# Nanobody replacements against a Chitinophagaceae cupin domain-containing protein

The target was a cupin domain-containing protein from Chitinophagaceae.

Target sequence: MSNFITLDKLKTKDALEGATVSFFQTDYQTVGYTVMKAGAEVPLHQHPQEAIDIVLEGMLQMTIGESTGILIRGMTSFVPSNVPHTAKAITDCKVITILHPQRKI

Starting nanobody, numbered sequentially along the chain: QVQLQESGGGLVQAGGSLRLSCAASGNGFRISSMGWYRQAPGKEREFVAGINRGGNTYYADSVKGRFTISRDNAKNTVYLQMNSLKPEDTAVYYCAVVASRRSNRYPPRLYWGQGTQVTVSS

Modelled complex:
């Protein structure tokens, strides 16, 4: 794997209606790149991986446990392990998600 | 306030089926995402399944292929069809919803039901 990765050149797959995802993995982490159309909503869920979400473009609403926030370019969220969460694209969004430990693909 | 009313829990033999329901009510609320979680005695609460308004679903690996989440948006009700039940599915099952007030500037919040017991005997 190259040490230099262009997110928009990664192979994509449909994640849900209105969103695509692509990934690369290191030894310890999965890095996801999600492109969402306005109105796309990640269903309520949780996972054992903790997650850092970094908004590259657009406006993303996240509910994490009992907190809700709006993230725009450069803003970041931290989702602790096994905390319920959901996300909704208010506008078209591009988001990086860093998951630790690695997620099975 | 949003109120959640779970039903459909009970005692069932391994290999059997149950259908859980959870009706969300609250005048002036808009329900977005809904889901099911469970907690066995002495264990952390774990995710089971979630569904958005558009019907997109997500399942825990341990229940894929056996459980089906669905919703009726007109009734603000979420369902969990549980087939091929195993003793390790024994837990209190909690309904969870994300909701906001239509006339309120406050952000959406996560609301929890009281839980319904599911017991799967060998």
């Amino acid at each position: 794997m190259s040490n230099f990765i262009t997110l928009d050149k990664l192979k994509t797959k449909d994640a849900l209606e209105g969103a695509t995802v692509s990934f690369f993995q290191t030894d310890y982490q999965t890095v996801g790149y999600t492109v969402m159309k306005a109105g796309a909503e990640v269903p309520l869920h949780q996972h054992p991986q903790e997650a850092i979400d970094i908004v590259l473009e657009g406006m993303l609403q996240m509910t994490i446990g009992e907190s809700t926030g709006i993230l725009i370019r450069g803003m970041t969220s931290f989702v602790p392990s096994n905390v319920p969460h959901t996300a909704k694209a208010i506008t078209d969004c591009k988001v990086i998600t860093i998951l630790h430990p690695q997620r099975k693909i | 306030q949003v109120q959640l009313q779970e039903s459909g829990g009970g005692l069932v033999q391994a290999g059997g089926s149950l259908r859980l329901s959870c009706a969300a009510s609250g005048n002036g609320f808009r329900i977005s995402s809904m889901g099911w979680y469970r907690q066995a005695p002495g264990k952390e609460r774990e995710f089971v399944a979630g569904i958005n308004r558009g019907g997109n679903t997500y399942y825990a690996d341990s229940v894929k292929g056996r459980f089906t989440i669905s919703r009726d948006n007109a009734k603000n009700t979420v369902y969990l069809q549980m087939n091929s039940l195993k003793p390790e599915d024994t837990a209190v099952y909690y309904c969870a919803v994300v909701a906001s007030r239509r006339s309120n500037r406050y952000p959406p919040r996560l609301y929890w039901g009281q839980g319904t017991q599911v017991t799967v005997s060998s």

Every structure and every effect on binding described here was a computational judgement of a predicted interface, not a measurement.

## Step 1: L110I

L110I, in the nanobody's CDR3, was predicted to improve binding. The leucine had rested against target L44 and P84. Isoleucine kept both and also reached target T63 and G65, while in CDR1 the nanobody's S32 gained a hydrogen bond to target E41. The two side chains are equally large and similarly hydrophobic, but isoleucine branches closer to the backbone, and that shape probably fitted this patch better. The variant became the best design so far.

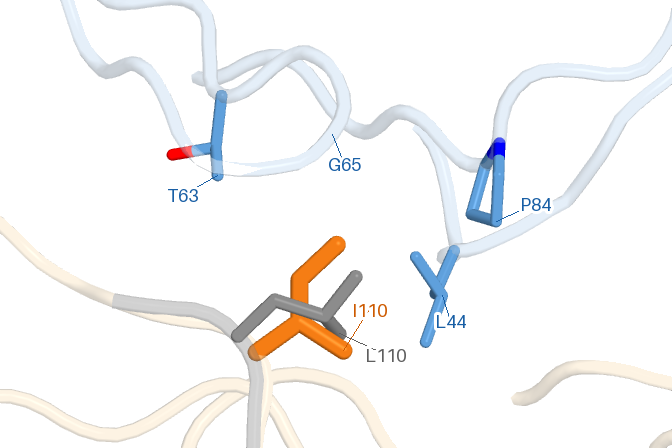
L110I beside target L44, T63, G65 and P84, with the old side chain in gray, the new one in orange and target residues in blue. Dashes in these pictures mark polar contacts in a single prediction; only those that persist from model to model count as bonds in the text.

## Step 2: S33N

With S33N in CDR1, the design ranked far lower. The serine had been closely engaged: its backbone hydrogen-bonded to target E41, and it both touched target L44 and hydrogen-bonded to that residue's backbone. With asparagine, the nanobody could not be placed reliably on the target. A bond to backbone leaves little freedom of position, so the longer amide may have been unable to stand in for the small hydroxyl. S33 was kept.

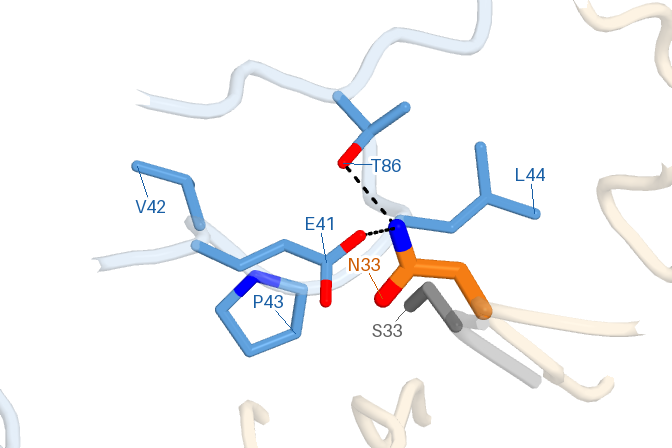
S33N with target E41, V42, P43, L44 and T86.

## Step 3: S33T and Y58F

Together, S33T and the CDR2 replacement Y58F were predicted to impair binding severely, and no trustworthy complex emerged. Threonine retained a hydroxyl but added a methyl where the serine lay against target L44. Phenylalanine retained the ring that had contacted target H45, but lacked the hydroxyl needed for the tyrosine's hydrogen bond to target R103. Either crowding or the missing bond could have mattered, and the pair was dropped.

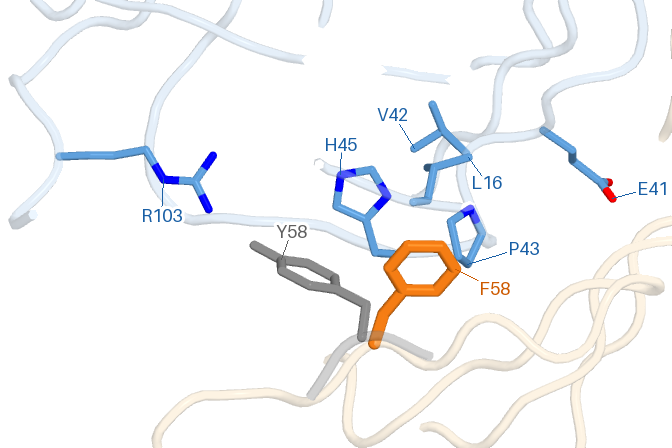
Y58F, overlaid on the earlier design's pose, with target L16, E41, V42, P43, H45 and R103.

## Step 4: S32Y

S32Y, in CDR1, ranked far below the best design so far. The serine had hydrogen-bonded to target E41, whereas the tyrosine variant had no dependable binding position. Tyrosine carries its hydroxyl at the far end of a rigid ring, so it probably could not serve the same nearby carboxylate. The serine stayed.

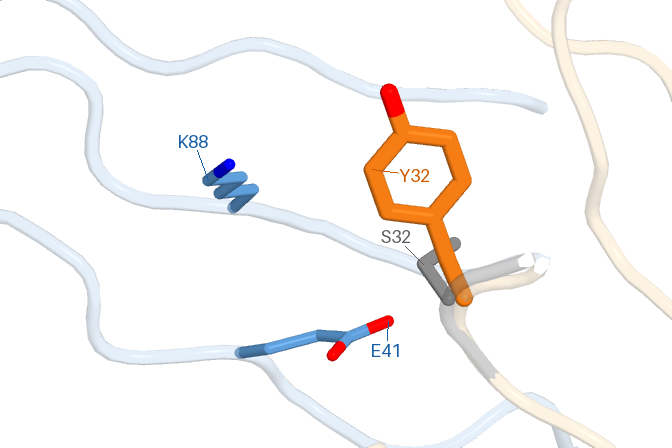
S32Y with target E41 and K88.

## Step 5: P108M

A large impairment of binding was predicted for P108M in CDR3. The proline had lain against target Q61 and T68, with a backbone hydrogen bond to T68. Methionine kept the Q61 contact and that bond, lost the packing against T68, and added a backbone bond to target T63. Nanobody Y106 also picked up target I70. This exchange did not obviously explain so large a drop, though a flexible, nonpolar side chain may have offered little to the polar surface here. It was not adopted.

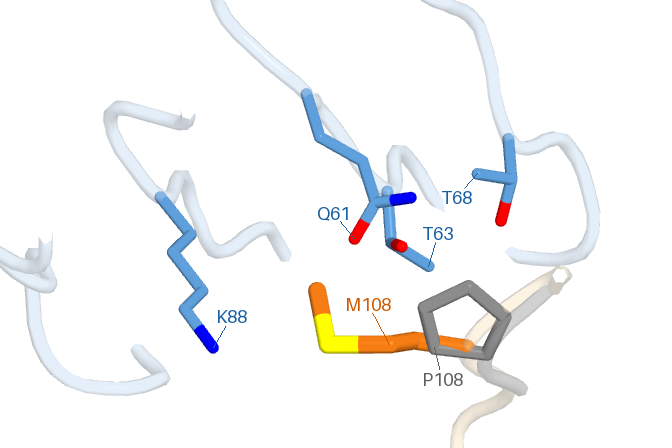
P108M with target Q61, T63, T68 and K88.

## Step 6: T57R and P108R

The combination of T57R in CDR2 and P108R in CDR3 ranked higher. Position 57 had no consistent target contact as either residue. R108 kept the proline's contact with target Q61 and its backbone bond to target T68, and gave up the packing against T68. It also formed a salt bridge with target E41 and lay alongside target K88. Nanobody Y58 settled against target V42 and P43 and lost its bond to target R103.

The salt bridge was the most plausible source of the gain, since arginine supplied a charge that both proline and methionine lacked. P108R was never tested alone, however, so T57R may have contributed. Both were carried forward.

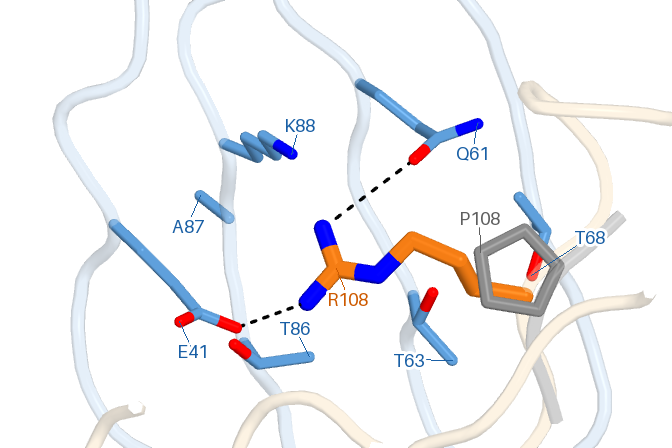
P108R with target E41, Q61, T63, T68, T86, A87 and K88.

## Step 7: F29Y

F29Y, in CDR1, was predicted to impair binding sharply. Neither ring made a lasting contact with the target, so the interface offered no explanation. The added hydroxyl might have affected how the loop sat against the rest of the nanobody, but that was conjecture. The best design so far was unchanged.

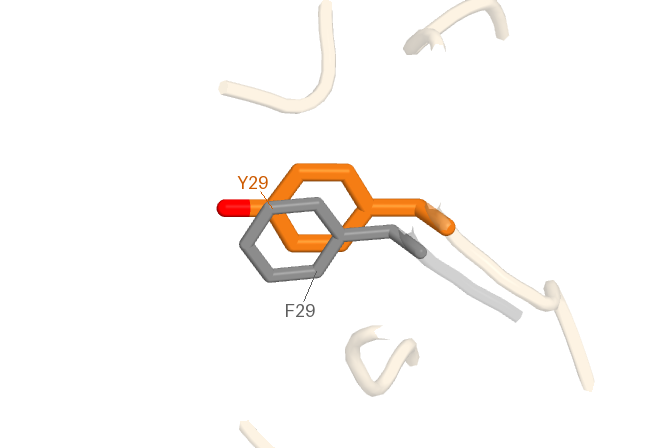
F29Y, with no target residue near enough to draw.

## Step 8: S103D and R105P

Making S103D and R105P together in CDR3 sent the design far down the ranking. Nanobody S103 had no regular partner on the target, and R105 only grazed target Q61, yet the variant could not be docked with confidence. The pair made the loop more negative, and proline restricted its backbone. Either effect could have disturbed CDR3 without directly removing an important contact. Neither replacement was kept.

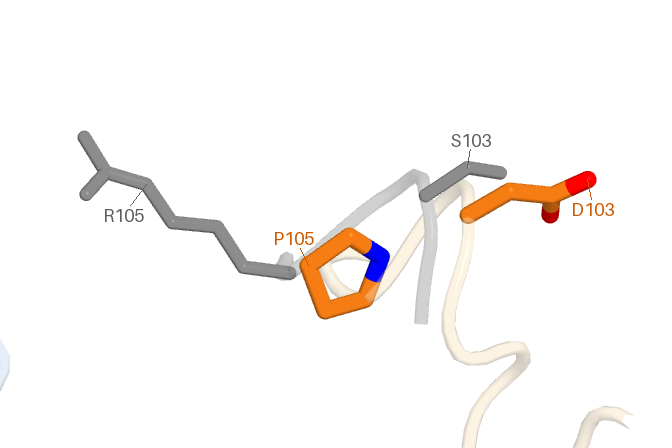
S103D and R105P, with no target residue within drawing range.

## Step 9: R105P

On its own, R105P also ranked far lower, again without a reliable complex. It was therefore sufficient for a drop like the previous one, leaving the effect of S103D unknown. Losing a glancing contact with target Q61 seemed too small a cause. More likely the loop needed the arginine's charge, or a backbone conformation that proline could not adopt. R105 remained.

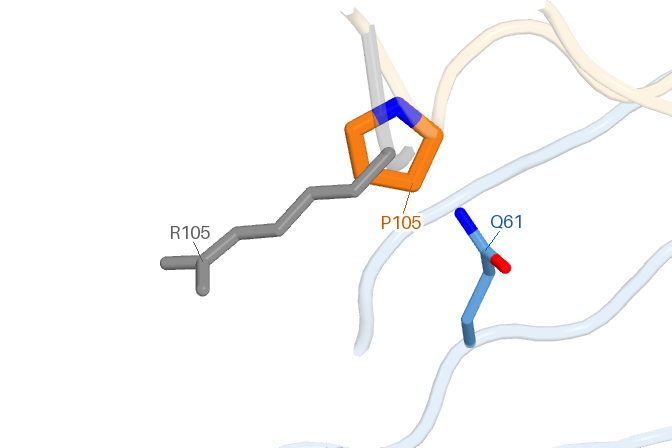
R105P, superimposed on the earlier design's pose, with target Q61.

## Step 10: P107R

P107R, in CDR3, was predicted to impair binding greatly. The proline had only brushed target Q61 and T68, and with arginine the nanobody's placement became uncertain. A long, charged side chain may have been hard to accommodate at this edge of the interface, directly beside the nanobody's R108. The replacement was discarded.

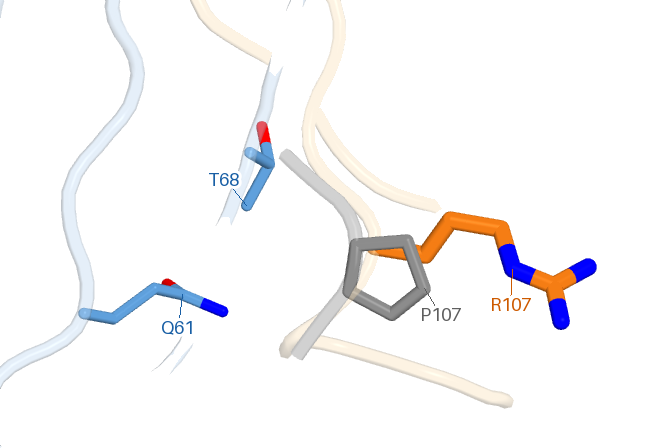
P107R, overlaid on the earlier design's pose, with target Q61 and T68.

## Step 11: R30Y, G50T and V98I

The set of R30Y in CDR1, G50T in CDR2 and V98I in CDR3 ranked much lower and yielded no convincing complex. R30 had sat near target K88, so removing its positive charge might have been expected to relieve repulsion. But G50 had lightly touched target P43 and L44, and V98 had rested against target L44 and T86. Enlarging both could have crowded the surface around L44. The three effects could not be separated, and none of the replacements was retained.

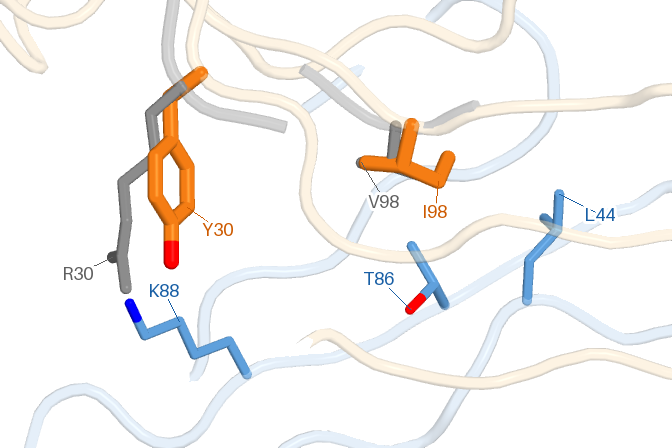
V98I and R30Y with target L44, T86 and K88.

## Step 12: S32T, Y106L and P107E

Binding was predicted to be heavily impaired by S32T in CDR1 combined with Y106L and P107E in CDR3. S32 had hydrogen-bonded to target E41, Y106 had leaned on target I90, and P107 had skimmed target Q61 and T68. The variant had no well-defined position on the target. An extra methyl beside the hydrogen bond, the loss of an aromatic ring and another long, charged residue at 107 were all possible causes. All three were set aside.

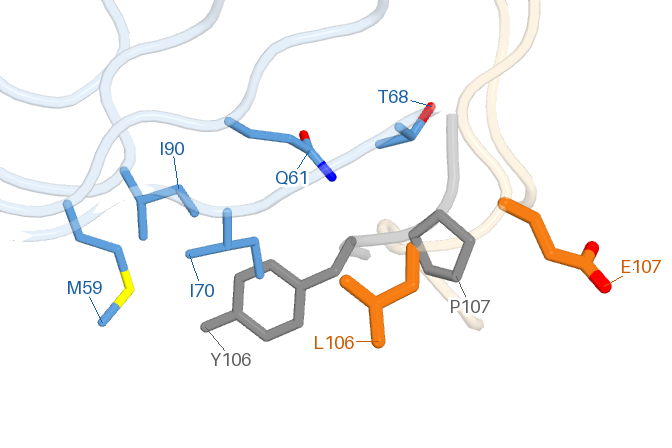
Y106L and P107E with target M59, Q61, T68, I70 and I90.

## Step 13: S33L, Y58M and P107R

A variant carrying S33L, Y58M and P107R fell far below the best design so far, and its binding position was unresolved. Leucine removed the hydroxyl and added bulk where S33 had nestled against target P43 and L44. Methionine replaced the ring that had covered target V42, P43 and H45. Because P107R had already caused a large drop alone, the result said little about the other two. The variant was not pursued.

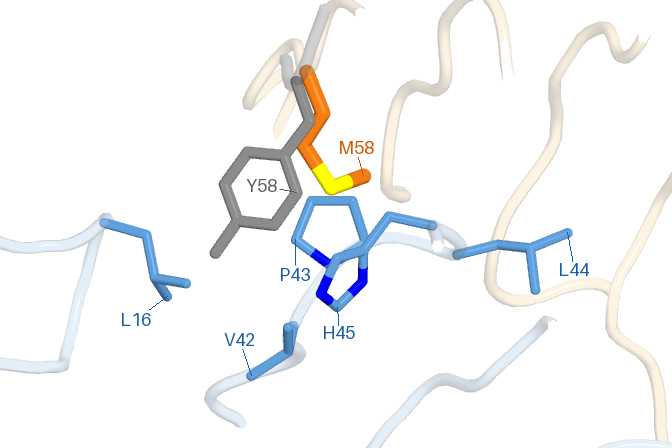
Y58M, superimposed on the earlier design's pose, with target L16, V42, P43, L44 and H45.

## Step 14: Y58N

Y58N alone was predicted to impair binding markedly. Where the tyrosine had spanned target V42, P43 and H45, asparagine made only faint contact with H45. This was the clearest evidence that the position needed a broad side chain, since a short polar amide could not cover the valine and proline as a ring did. Y58 was kept.

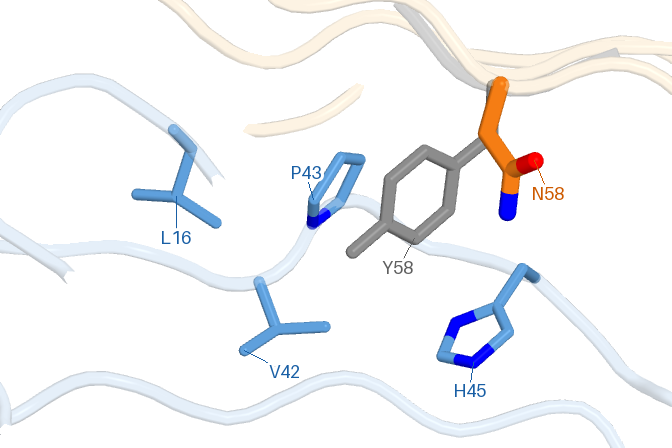
Y58N with target L16, V42, P43 and H45.

## Step 15: F29Y, S100A and P107A

F29Y, joined by S100A and P107A in CDR3, ranked higher. The contacts did not show why: positions 29 and 100 stayed without a consistent target partner, and A107 grazed target Q61 and T68 just as proline had. Alanine was at least compact and neutral, unlike the arginine and glutamate tried at 107. Since F29Y alone had ranked far lower, its effect may have depended on the accompanying replacements, and no single one could be credited. All three entered the best design so far.

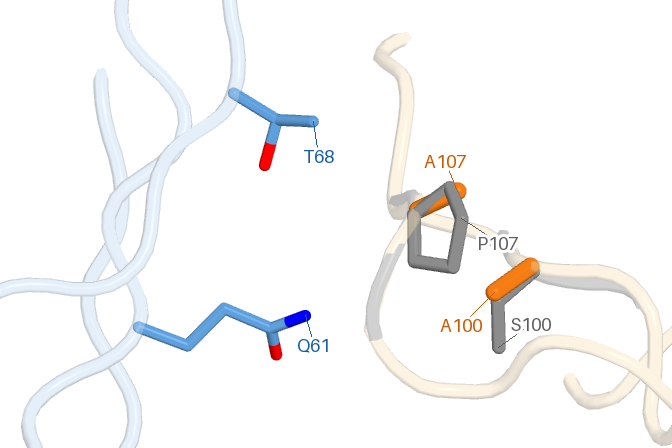
P107A and S100A with target Q61 and T68.

## Step 16: S33N

Tried in this newer background, S33N was again predicted to impair binding severely. This time the contacts could be read. Asparagine still touched target P43, but lost the serine's bond to target E41 and both interactions with target L44. It bonded instead to target T86 and the backbone of target V42. Nanobody N52 also lost its packing against E41, and R108 lost a backbone bond it had been making to target T63. The new bonds apparently did not compensate for this wider disturbance, and the serine stayed.

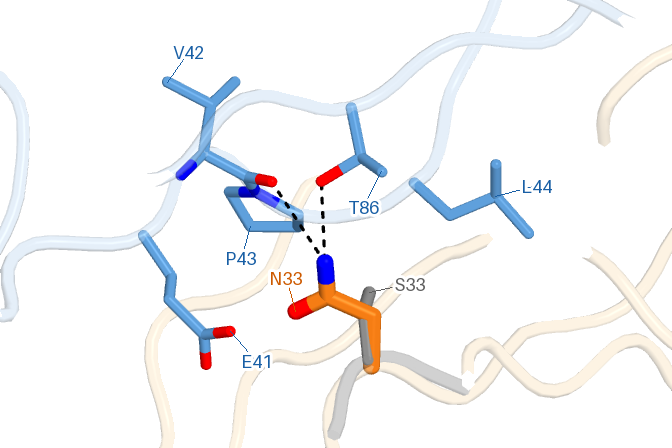
S33N with target E41, V42, P43, L44 and T86.

## Step 17: N56S

N56S, in CDR2, was predicted to improve binding. The asparagine had touched target L16 and hydrogen-bonded to the backbone of target E17. Serine kept the bond and let go of L16. The smaller residue may have satisfied that backbone without pressing an amide against a hydrophobic side chain, although the contacts did not establish this. The replacement was kept.

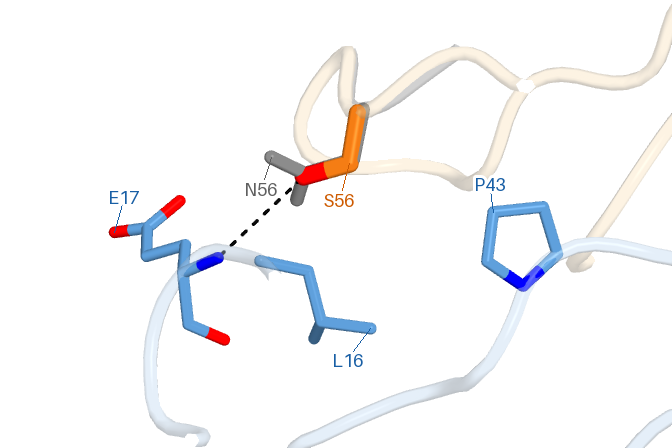
N56S with target L16, E17 and P43.

## The best design and what the target favored

The best design overall carried F29Y, N56S, T57R, S100A, P107A, P108R and L110I. It ranked far higher than the starting nanobody, and its interface was predicted with confidence.

Final sequence: QVQLQESGGGLVQAGGSLRLSCAASGNGYRISSMGWYRQAPGKEREFVAGINRGGSRYYADSVKGRFTISRDNAKNTVYLQMNSLKPEDTAVYYCAVVAARRSNRYARRIYWGQGTQVTVSS

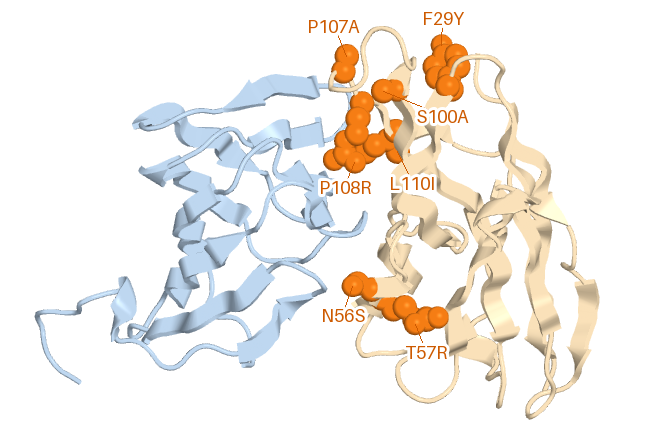
The whole final complex, with the target in pale blue, the nanobody in pale orange and side chains that differ from the start as orange spheres.

The predictions favored a binder built around the target stretch from E41 to Q46. Target E41 drew polar partners: nanobody S32, the backbone of S33 and the positive charge of R108, while N52 bonded to its backbone. Target L44 and P84 drew hydrophobic cover, with isoleucine preferred over leucine at nanobody position 110 and V98 also against L44. Framework residues Y37, F47 and W112 completed the cover over target L44, H45, Q46 and P84, though they were never varied.

Elsewhere, the predictions favored the broad ring of Y58 over target V42, P43 and H45, and a small serine at 56 for the backbone of target E17. CDR3 also held on through backbone hydrogen bonds, from Y106 to target Q61 and from R108 to target T63 and T68.

They argued against larger residues at nanobody positions 32 and 33, asparagine at 58, proline at 105, a long charged side chain at 107 and methionine at 108. Positions with little target contact, such as 29 and 105, still shifted the ranking greatly, so a sparse set of contacts did not make a position safe to replace.